# Mutating a nanobody against a DUF2096 family protein

The target is a DUF2096 family protein from a Candidatus Bathyarchaeota archaeon.

Target sequence: MGYLTAWKVLEQMIADLRKRGIAIPADIMNDLKSAKILINILKADPCHIETSQKVEGYLLNIESYLVSQGQKRFGANYVEEWLRRLDEASQRPHEEEVAEEEKIRFIPGLPREQKWIRVKPTAEFTLERIKALAKEANLLFNVQSDGYLLVYGEDERIKEFVKKMATKYGLKEEK

Starting nanobody, numbered sequentially along the chain: EVQLVESGGGVVQPGGSLRLSCVASRITFSTRTMAWYRQTPGNQRDWLATIYSNGLPYYADSVKGRFTVSRDNAKNTVYLQMNSLRPEDTALYYCRDRWSRYWGQGTLVTVSS

In silico complex, binder last:
Amino acid sequence: MGYLTAWKVLEQMIADLRKRGIAIPADIMNDLKSAKILINILKADPCHIETSQKVEGYLLNIESYLVSQGQKRFGANYVEEWLRRLDEASQRPHEEEVAEEEKIRFIPGLPREQKWIRVKPTAEFTLERIKALAKEANLLFNVQSDGYLLVYGEDERIKEFVKKMATKYGLKEEK
Amino acid sequence: EVQLVESGGGVVQPGGSLRLSCVASRITFSTRTMAWYRQTPGNQRDWLATIYSNGLPYYADSVKGRFTVSRDNAKNTVYLQMNSLRPEDTALYYCRDRWSRYWGQGTLVTVSS
């Protein structure tokens, strides 16, 4: 599945809409960032179904917004070109995507296998407190459009983070 | 995993009509972008039409005005109404959720003079 190539088409469509004077909501930009994070994680574990399904959900959300705006502002013919590019990109084999990425962007010291969880803030355990706990665990995070925090990093650190949340704050991870 | 079953294909005379159906399972169908494609032997699959979860349709120029895509979220079904069929519409027709890795077996449409 051509997730990275499809992601690039959506990024290009965002750029084109911005050039035409359309502001893109922060939620859409956050979904774009979250999708890229998970696509990179998927490189190390390409058969992980939950990660693939989450990537697909983010790409769908972005597509739905951009197509609605593109048609509303510039009509069906404008959107048709982008949909054709998106369909072509989504059918691209994974092996070609990985090879092209390595050819274009060589990144020494790619991180080891990464894992991710989503955490729902509560009144007692706010988003800012969850961010602080993730930083203490040397984990990365991204705020998602539904208000959850995507937390990702090394598997051992994720396990420690989850244990600390469950023990100290009574929180449970959600998928 | 998503399962997609196309049906409604058959043999029809030029100028005739057919209605294709695609039943999707194992997804939240109401949120999915669905699309129709066709393929002739030795060629790539051609995109024909897309329908968004809100019912908004888009068409390739080759079928605009002749084909209509629609959906029934209660039945997890997307339809392709094909009118004014031509011999060049002869192909194997597929539906797909845009993000699915998998293609169904398709449904064969033959337009014979």

All structures and outcomes here are computational predictions, and none comes from a measurement.

## Step 1: Y52K, L56K, R98S

Lysines replace Y52 and L56 in the binder's CDR2, and serine replaces R98 in CDR3. The old residues have no assignable contacts, because the starting design cannot be placed reliably on the target.

The variant ranks lower. Its placement is also uncertain, so contacts offer no explanation, and the start remains the working design.

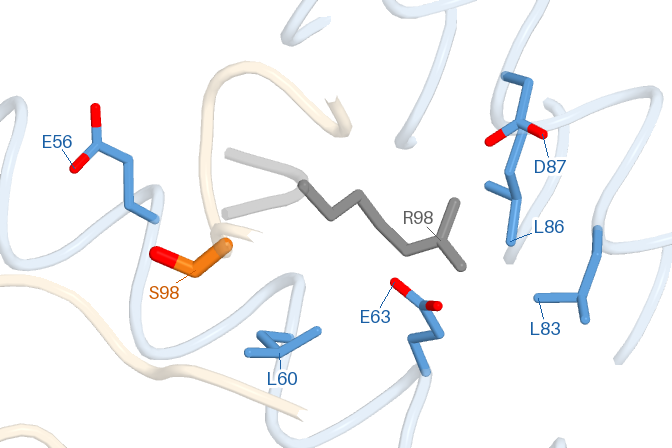
R98S near target E56, L60, E63, L83, L86 and D87, with the old side chain gray, the new one orange and the target's residues blue. These views use one predicted model apiece and draw its polar contacts as dashes; some don't hold up in repeat predictions, and the text doesn't count them.

## Step 2: S30D, Y58F

Binder S30 in CDR1 becomes aspartate, and Y58 in CDR2 loses its hydroxyl. Neither old residue has known partners.

This pair ranks higher and becomes the working design. A credible complex now appears, with F58 against target V67, Q71, A76, V79, E80 and L83, while D30 makes no consistent contact. This largely nonpolar helical patch plausibly prefers a ring with no hydroxyl to bury, although the two mutations are not tested separately.

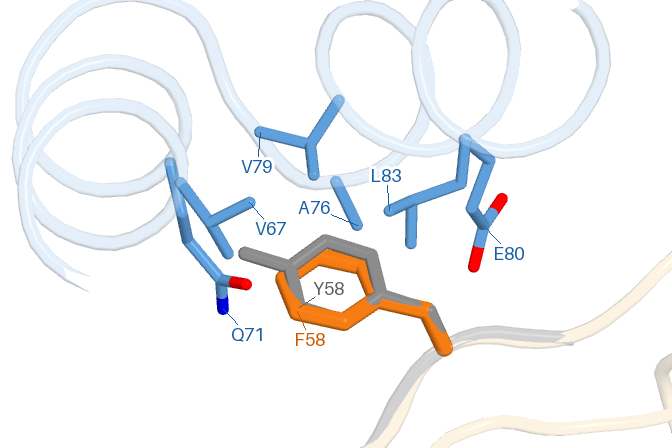
Y58F among target V67, Q71, A76, V79, E80 and L83, with the old binder laid onto the new pose.

## Step 3: F58G, R98M, Y102R

Binder F58 occupies the patch just described. R98 forms salt bridges with target E63 and D87 and touches L86, whereas Y102 in CDR3 has no stable partner.

By the score, the variant is far inferior, and its position on the target becomes uncertain. Glycine removes the ring and methionine removes the positive charge. Either loss could be costly, but their effects cannot be separated from each other or from Y102R.

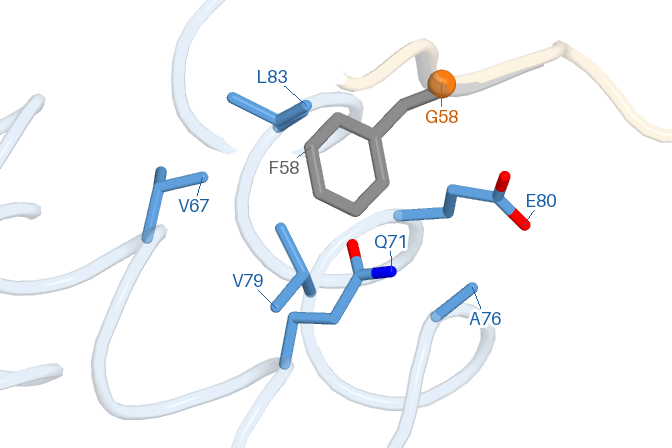
F58G beside target V67, Q71, A76, V79, E80 and L83, with the variant laid onto the earlier design's pose.

## Step 4: Y52F

Binder Y52 hydrogen-bonds to target E63 and rests against E63, V67 and L83. Phenylalanine keeps the ring and omits the hydroxyl.

The mutant ranks lower and has no dependable docking position. Since only the hydroxyl changes, its bond to the target carboxylate probably matters. The same substitution accompanies a gain at binder position 58, which shows how much the surroundings count.

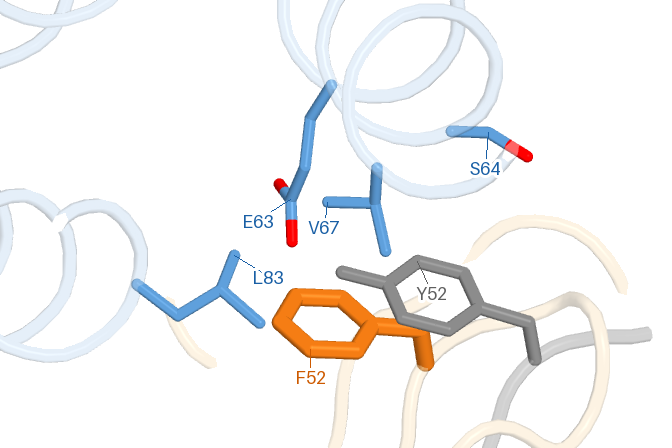
Y52F with target E63, S64, V67 and L83.

## Step 5: L56F, F58W, Y59F

Three CDR2 residues change together. Binder L56 touches target Q71, F58 lies in the patch around target V67 and L83, and Y59 hydrogen-bonds through its backbone to target E80.

The combination is inferior by the score, with no well-defined complex. Larger side chains at 56 and 58 may crowd the target helices. Y59F retains the backbone group that makes the bond, so it is a less obvious cause.

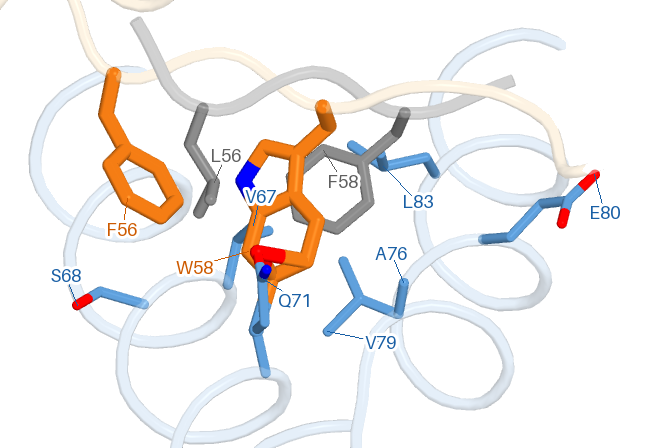
F58W and L56F near target V67, S68, Q71, A76, V79, E80 and L83.

## Step 6: F58W

Tryptophan alone now replaces binder F58, whose neighbors include target A76, V79 and L83.

This variant also ranks below the working design and cannot be placed with confidence. F58W is therefore unfavorable even without its companions from step 5. Together with the tyrosine and glycine variants, it suggests a site suited to a nonpolar ring of about phenylalanine's size.

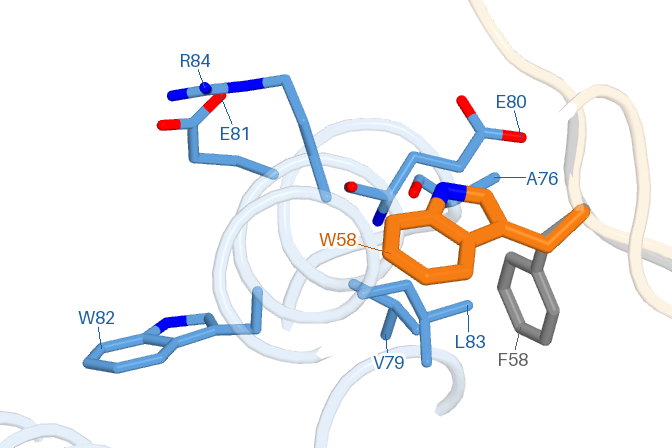
F58W near target A76, V79, E80, E81, W82, L83 and R84, with the variant laid onto the earlier design's pose.

## Step 7: Y59T, W99G

Threonine replaces binder Y59, the backbone partner of target E80. Glycine replaces W99 in CDR3, which lies against target A6, E56 and L59.

The pair ranks lower, and the predicted arrangement is unreliable. Glycine gives up a broad contact surface and may loosen the loop, though threonine could also contribute by altering the backbone near CDR2.

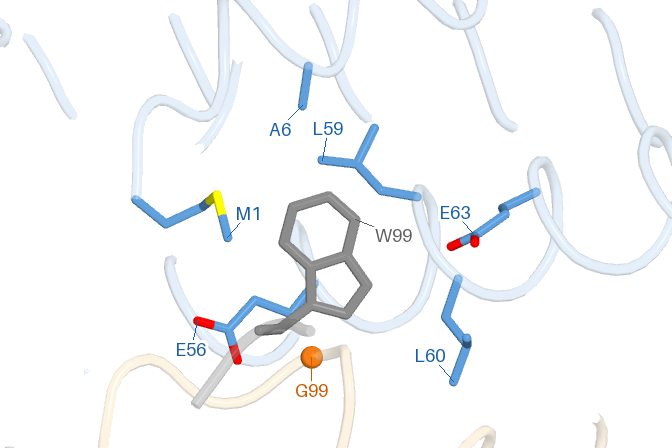
W99G near target M1, A6, E56, L59, L60 and E63, with the variant laid onto the earlier design's pose.

## Step 8: W99D, R101N

Both mutations fall in CDR3. Binder W99 covers target A6, E56 and L59, while R101 has no persistent contact in the working design.

The result ranks far lower, without a convincing placement. Aspartate would bring a negative charge near target E56 while abandoning the nonpolar contacts. That is a plausible penalty, but the share due to R101N is unknown.

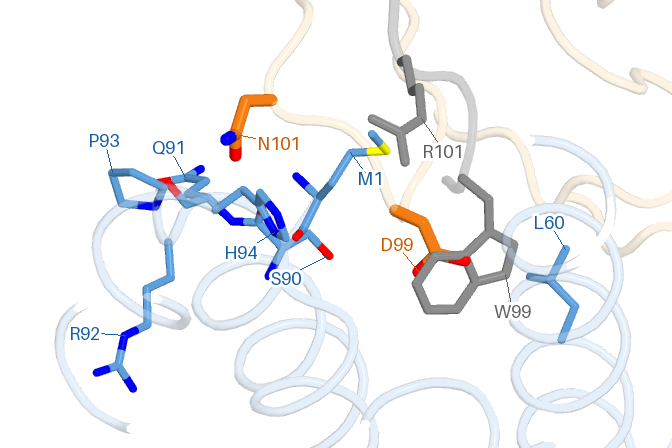
W99D and R101N with target M1, L60, S90, Q91, R92, P93 and H94.

## Step 9: Y52K, W99F

Lysine replaces binder Y52, the hydrogen-bond partner of target E63. A smaller ring replaces W99 beside target A6, E56 and L59.

The score marks this variant as far inferior, and its binding mode is unresolved. Lysine could in principle pair with target E63, but it lacks a flat face for V67 and L83. Phenylalanine may also cover too little of the tryptophan site.

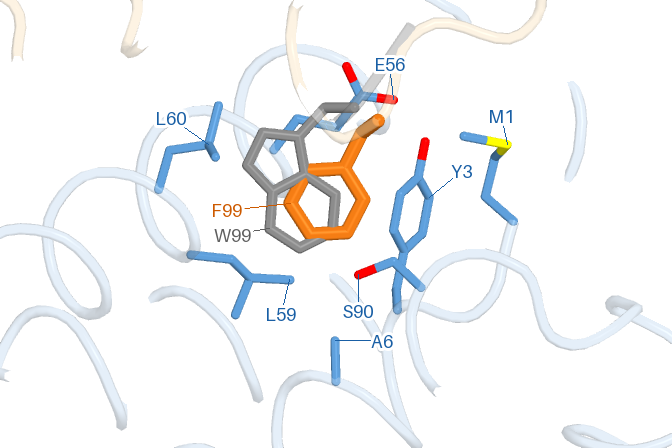
W99F with target M1, Y3, A6, E56, L59, L60 and S90.

## Step 10: Y52E, Y59R, R98Q

All three old binder residues make polar contacts: Y52 with target E63, Y59 through its backbone with target E80, and R98 with target E63 and D87.

The triple mutant ranks far lower, and no trustworthy complex emerges. Glutamate would face the like charge of target E63 just as glutamine removes the arginine's balancing charge. Repulsion is a reasonable inference, with the role of Y59R left open.

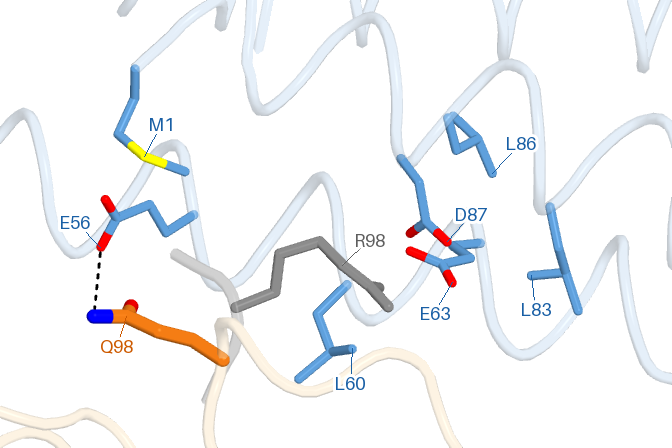
R98Q with target M1, E56, L60, E63, L83, L86 and D87.

## Step 11: T33A

Binder T33 in CDR1 only grazes target L60. Alanine shortens the side chain and removes its hydroxyl.

This single mutation is far superior by the score and enters the working design. A33 still just brushes target L60, but the binder shifts: framework W47 gains contact with target R84, and W99 gains a hydrogen bond to target E63. The smaller residue may let the surfaces settle together, so that the benefit appears elsewhere in the interface.

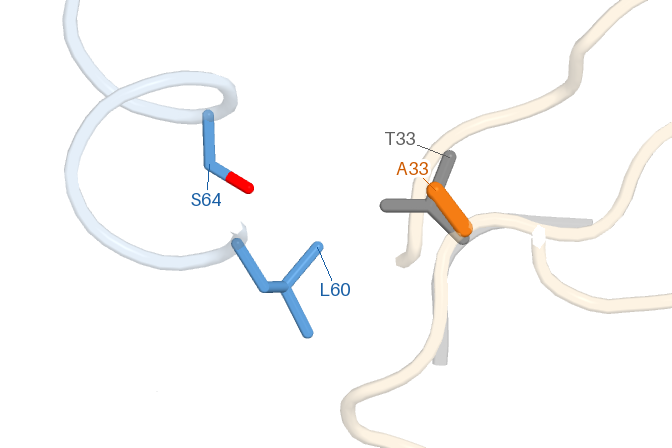
T33A beside target L60 and S64.

## Step 12: T28D, R32A, P57A

Binder T28 in CDR1 and P57 in CDR2 have no regular target partners, and R32 in CDR1 makes only glancing contact with target L60.

The variant ranks higher, and all three mutations are carried forward. The new residues engage the target no more than the old ones do. Elsewhere, binder L56 gains contact with target S68, and W99 reaches target S90 but loses its hydrogen bond to E63. A subtle adjustment of the loops is possible, but the contacts do not identify the cause.

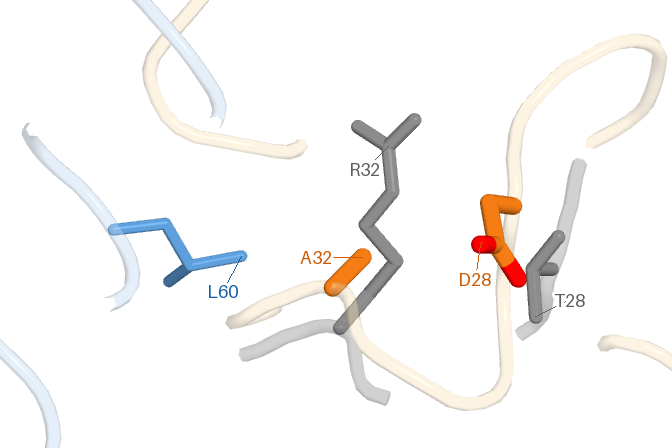
R32A and T28D, shown with target L60.

## Step 13: W99S

In the working design, binder W99 now spans target G2, Y3, A6, E56, L59 and S90. Serine replaces it with a small polar side chain.

The mutant is inferior by the score. S99 touches only target L60, and neighboring binder R98 loses contact with target L86 and S90. This isolated mutation suggests that tryptophan both covers a wide surface and helps position the arginine, consistent with the lower ranks of variants carrying glycine, aspartate or phenylalanine here.

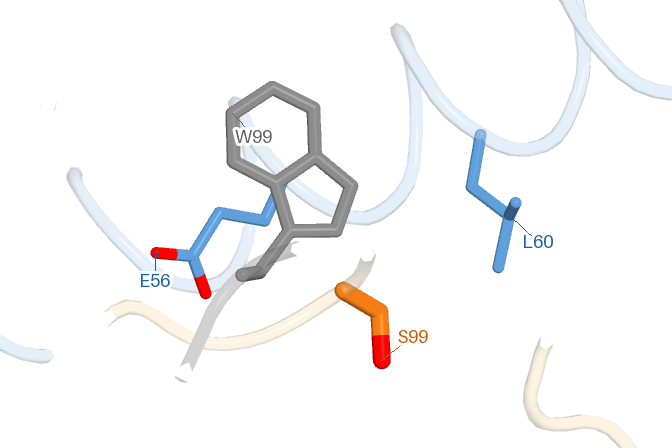
W99S near target E56 and L60, with the old binder laid onto the new pose.

## Step 14: Y52K, S100D

Binder Y52 still bonds to target E63 and leans on V67 and L83. S100 in CDR3 lies at the fringe, in slight contact with target M1.

The pair ranks far lower and can no longer be docked reliably. Every variant with K52 so far ranks lower, as expected if the tyrosine's ring and hydroxyl both matter. Lysine is never tested alone, however, and D100 may be unwelcome near an acidic surface.

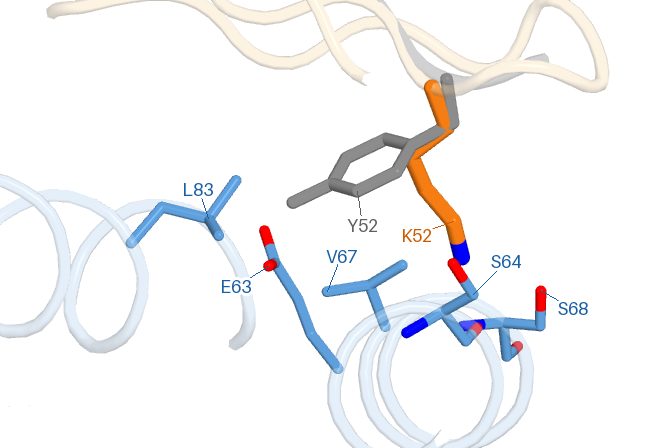
Y52K near target E63, S64, V67, S68 and L83, with the variant laid onto the earlier design's pose.

## Step 15: L56N, R101E

Binder L56, which rests against target S68, becomes polar. R101, now touching target M1, has its charge reversed.

By the score, this variant is far inferior. N56 makes no lasting contact, E101 still touches target M1, and the binder shifts. Binder A33, W47 and F58 gain contacts with target L60, E80 and S68 respectively, but W47 loses its packing against target D87, and Y52 leaves V67 and L83. The new contacts apparently fail to compensate, and either mutation could drive the movement.

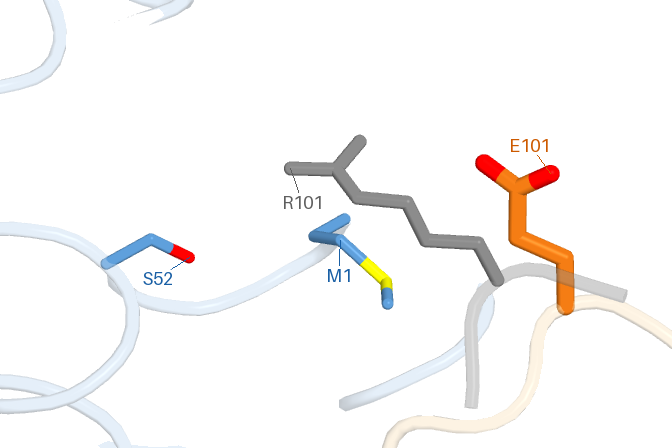
R101E with target M1 and S52.

## The final design and the target's preferences

The best design is that of step 12, carrying T28D, S30D, R32A, T33A, P57A and Y58F. It ranks far higher than the start, and its interface is predicted with confidence.

Final sequence: EVQLVESGGGVVQPGGSLRLSCVASRIDFDTAAMAWYRQTPGNQRDWLATIYSNGLAFYADSVKGRFTVSRDNAKNTVYLQMNSLRPEDTALYYCRDRWSRYWGQGTLVTVSS

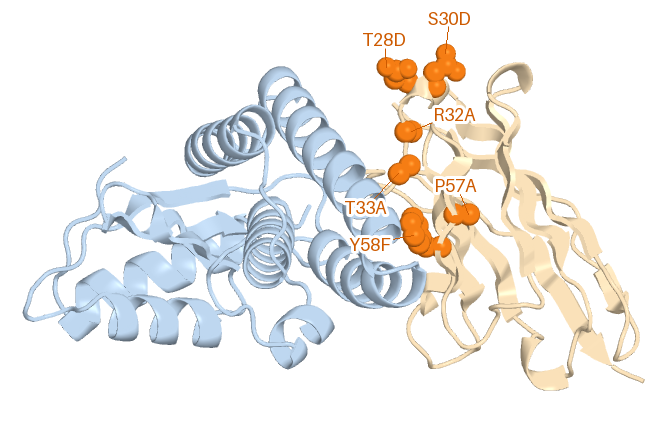
The whole final complex, with the target pale blue, the binder pale orange and the side chains that differ from the start as orange spheres.

The predictions favor three distinct aromatic residues on the binder: phenylalanine at 58 for the patch around target V67, A76, V79 and L83; tyrosine at 52 for a hydrogen bond to target E63; and tryptophan at 99 to reach from target G2 and Y3 to L59 and S90. They also favor a small alanine at binder position 33, near target L60.

The target's acidic residues are met by positive charges and hydrogen-bond donors. Binder R98 bridges target E63 and D87, although it is only ever mutated in combination. In the framework, which is not varied, Y37 and W47 hydrogen-bond to target D87, and K64 pairs with target E80 and bonds to N77. Binder D61 sits near the like charge of target E80, an untested possible liability.

The predictions argue against resizing the rings at 58 and 99 or removing the hydroxyl at 52. Less directly, they discourage losing the leucine at 56 or the positive charge at 98, and adding acidic residues at 52 or in CDR3, although the best design accommodates aspartates at 28 and 30, which make no consistent target contact.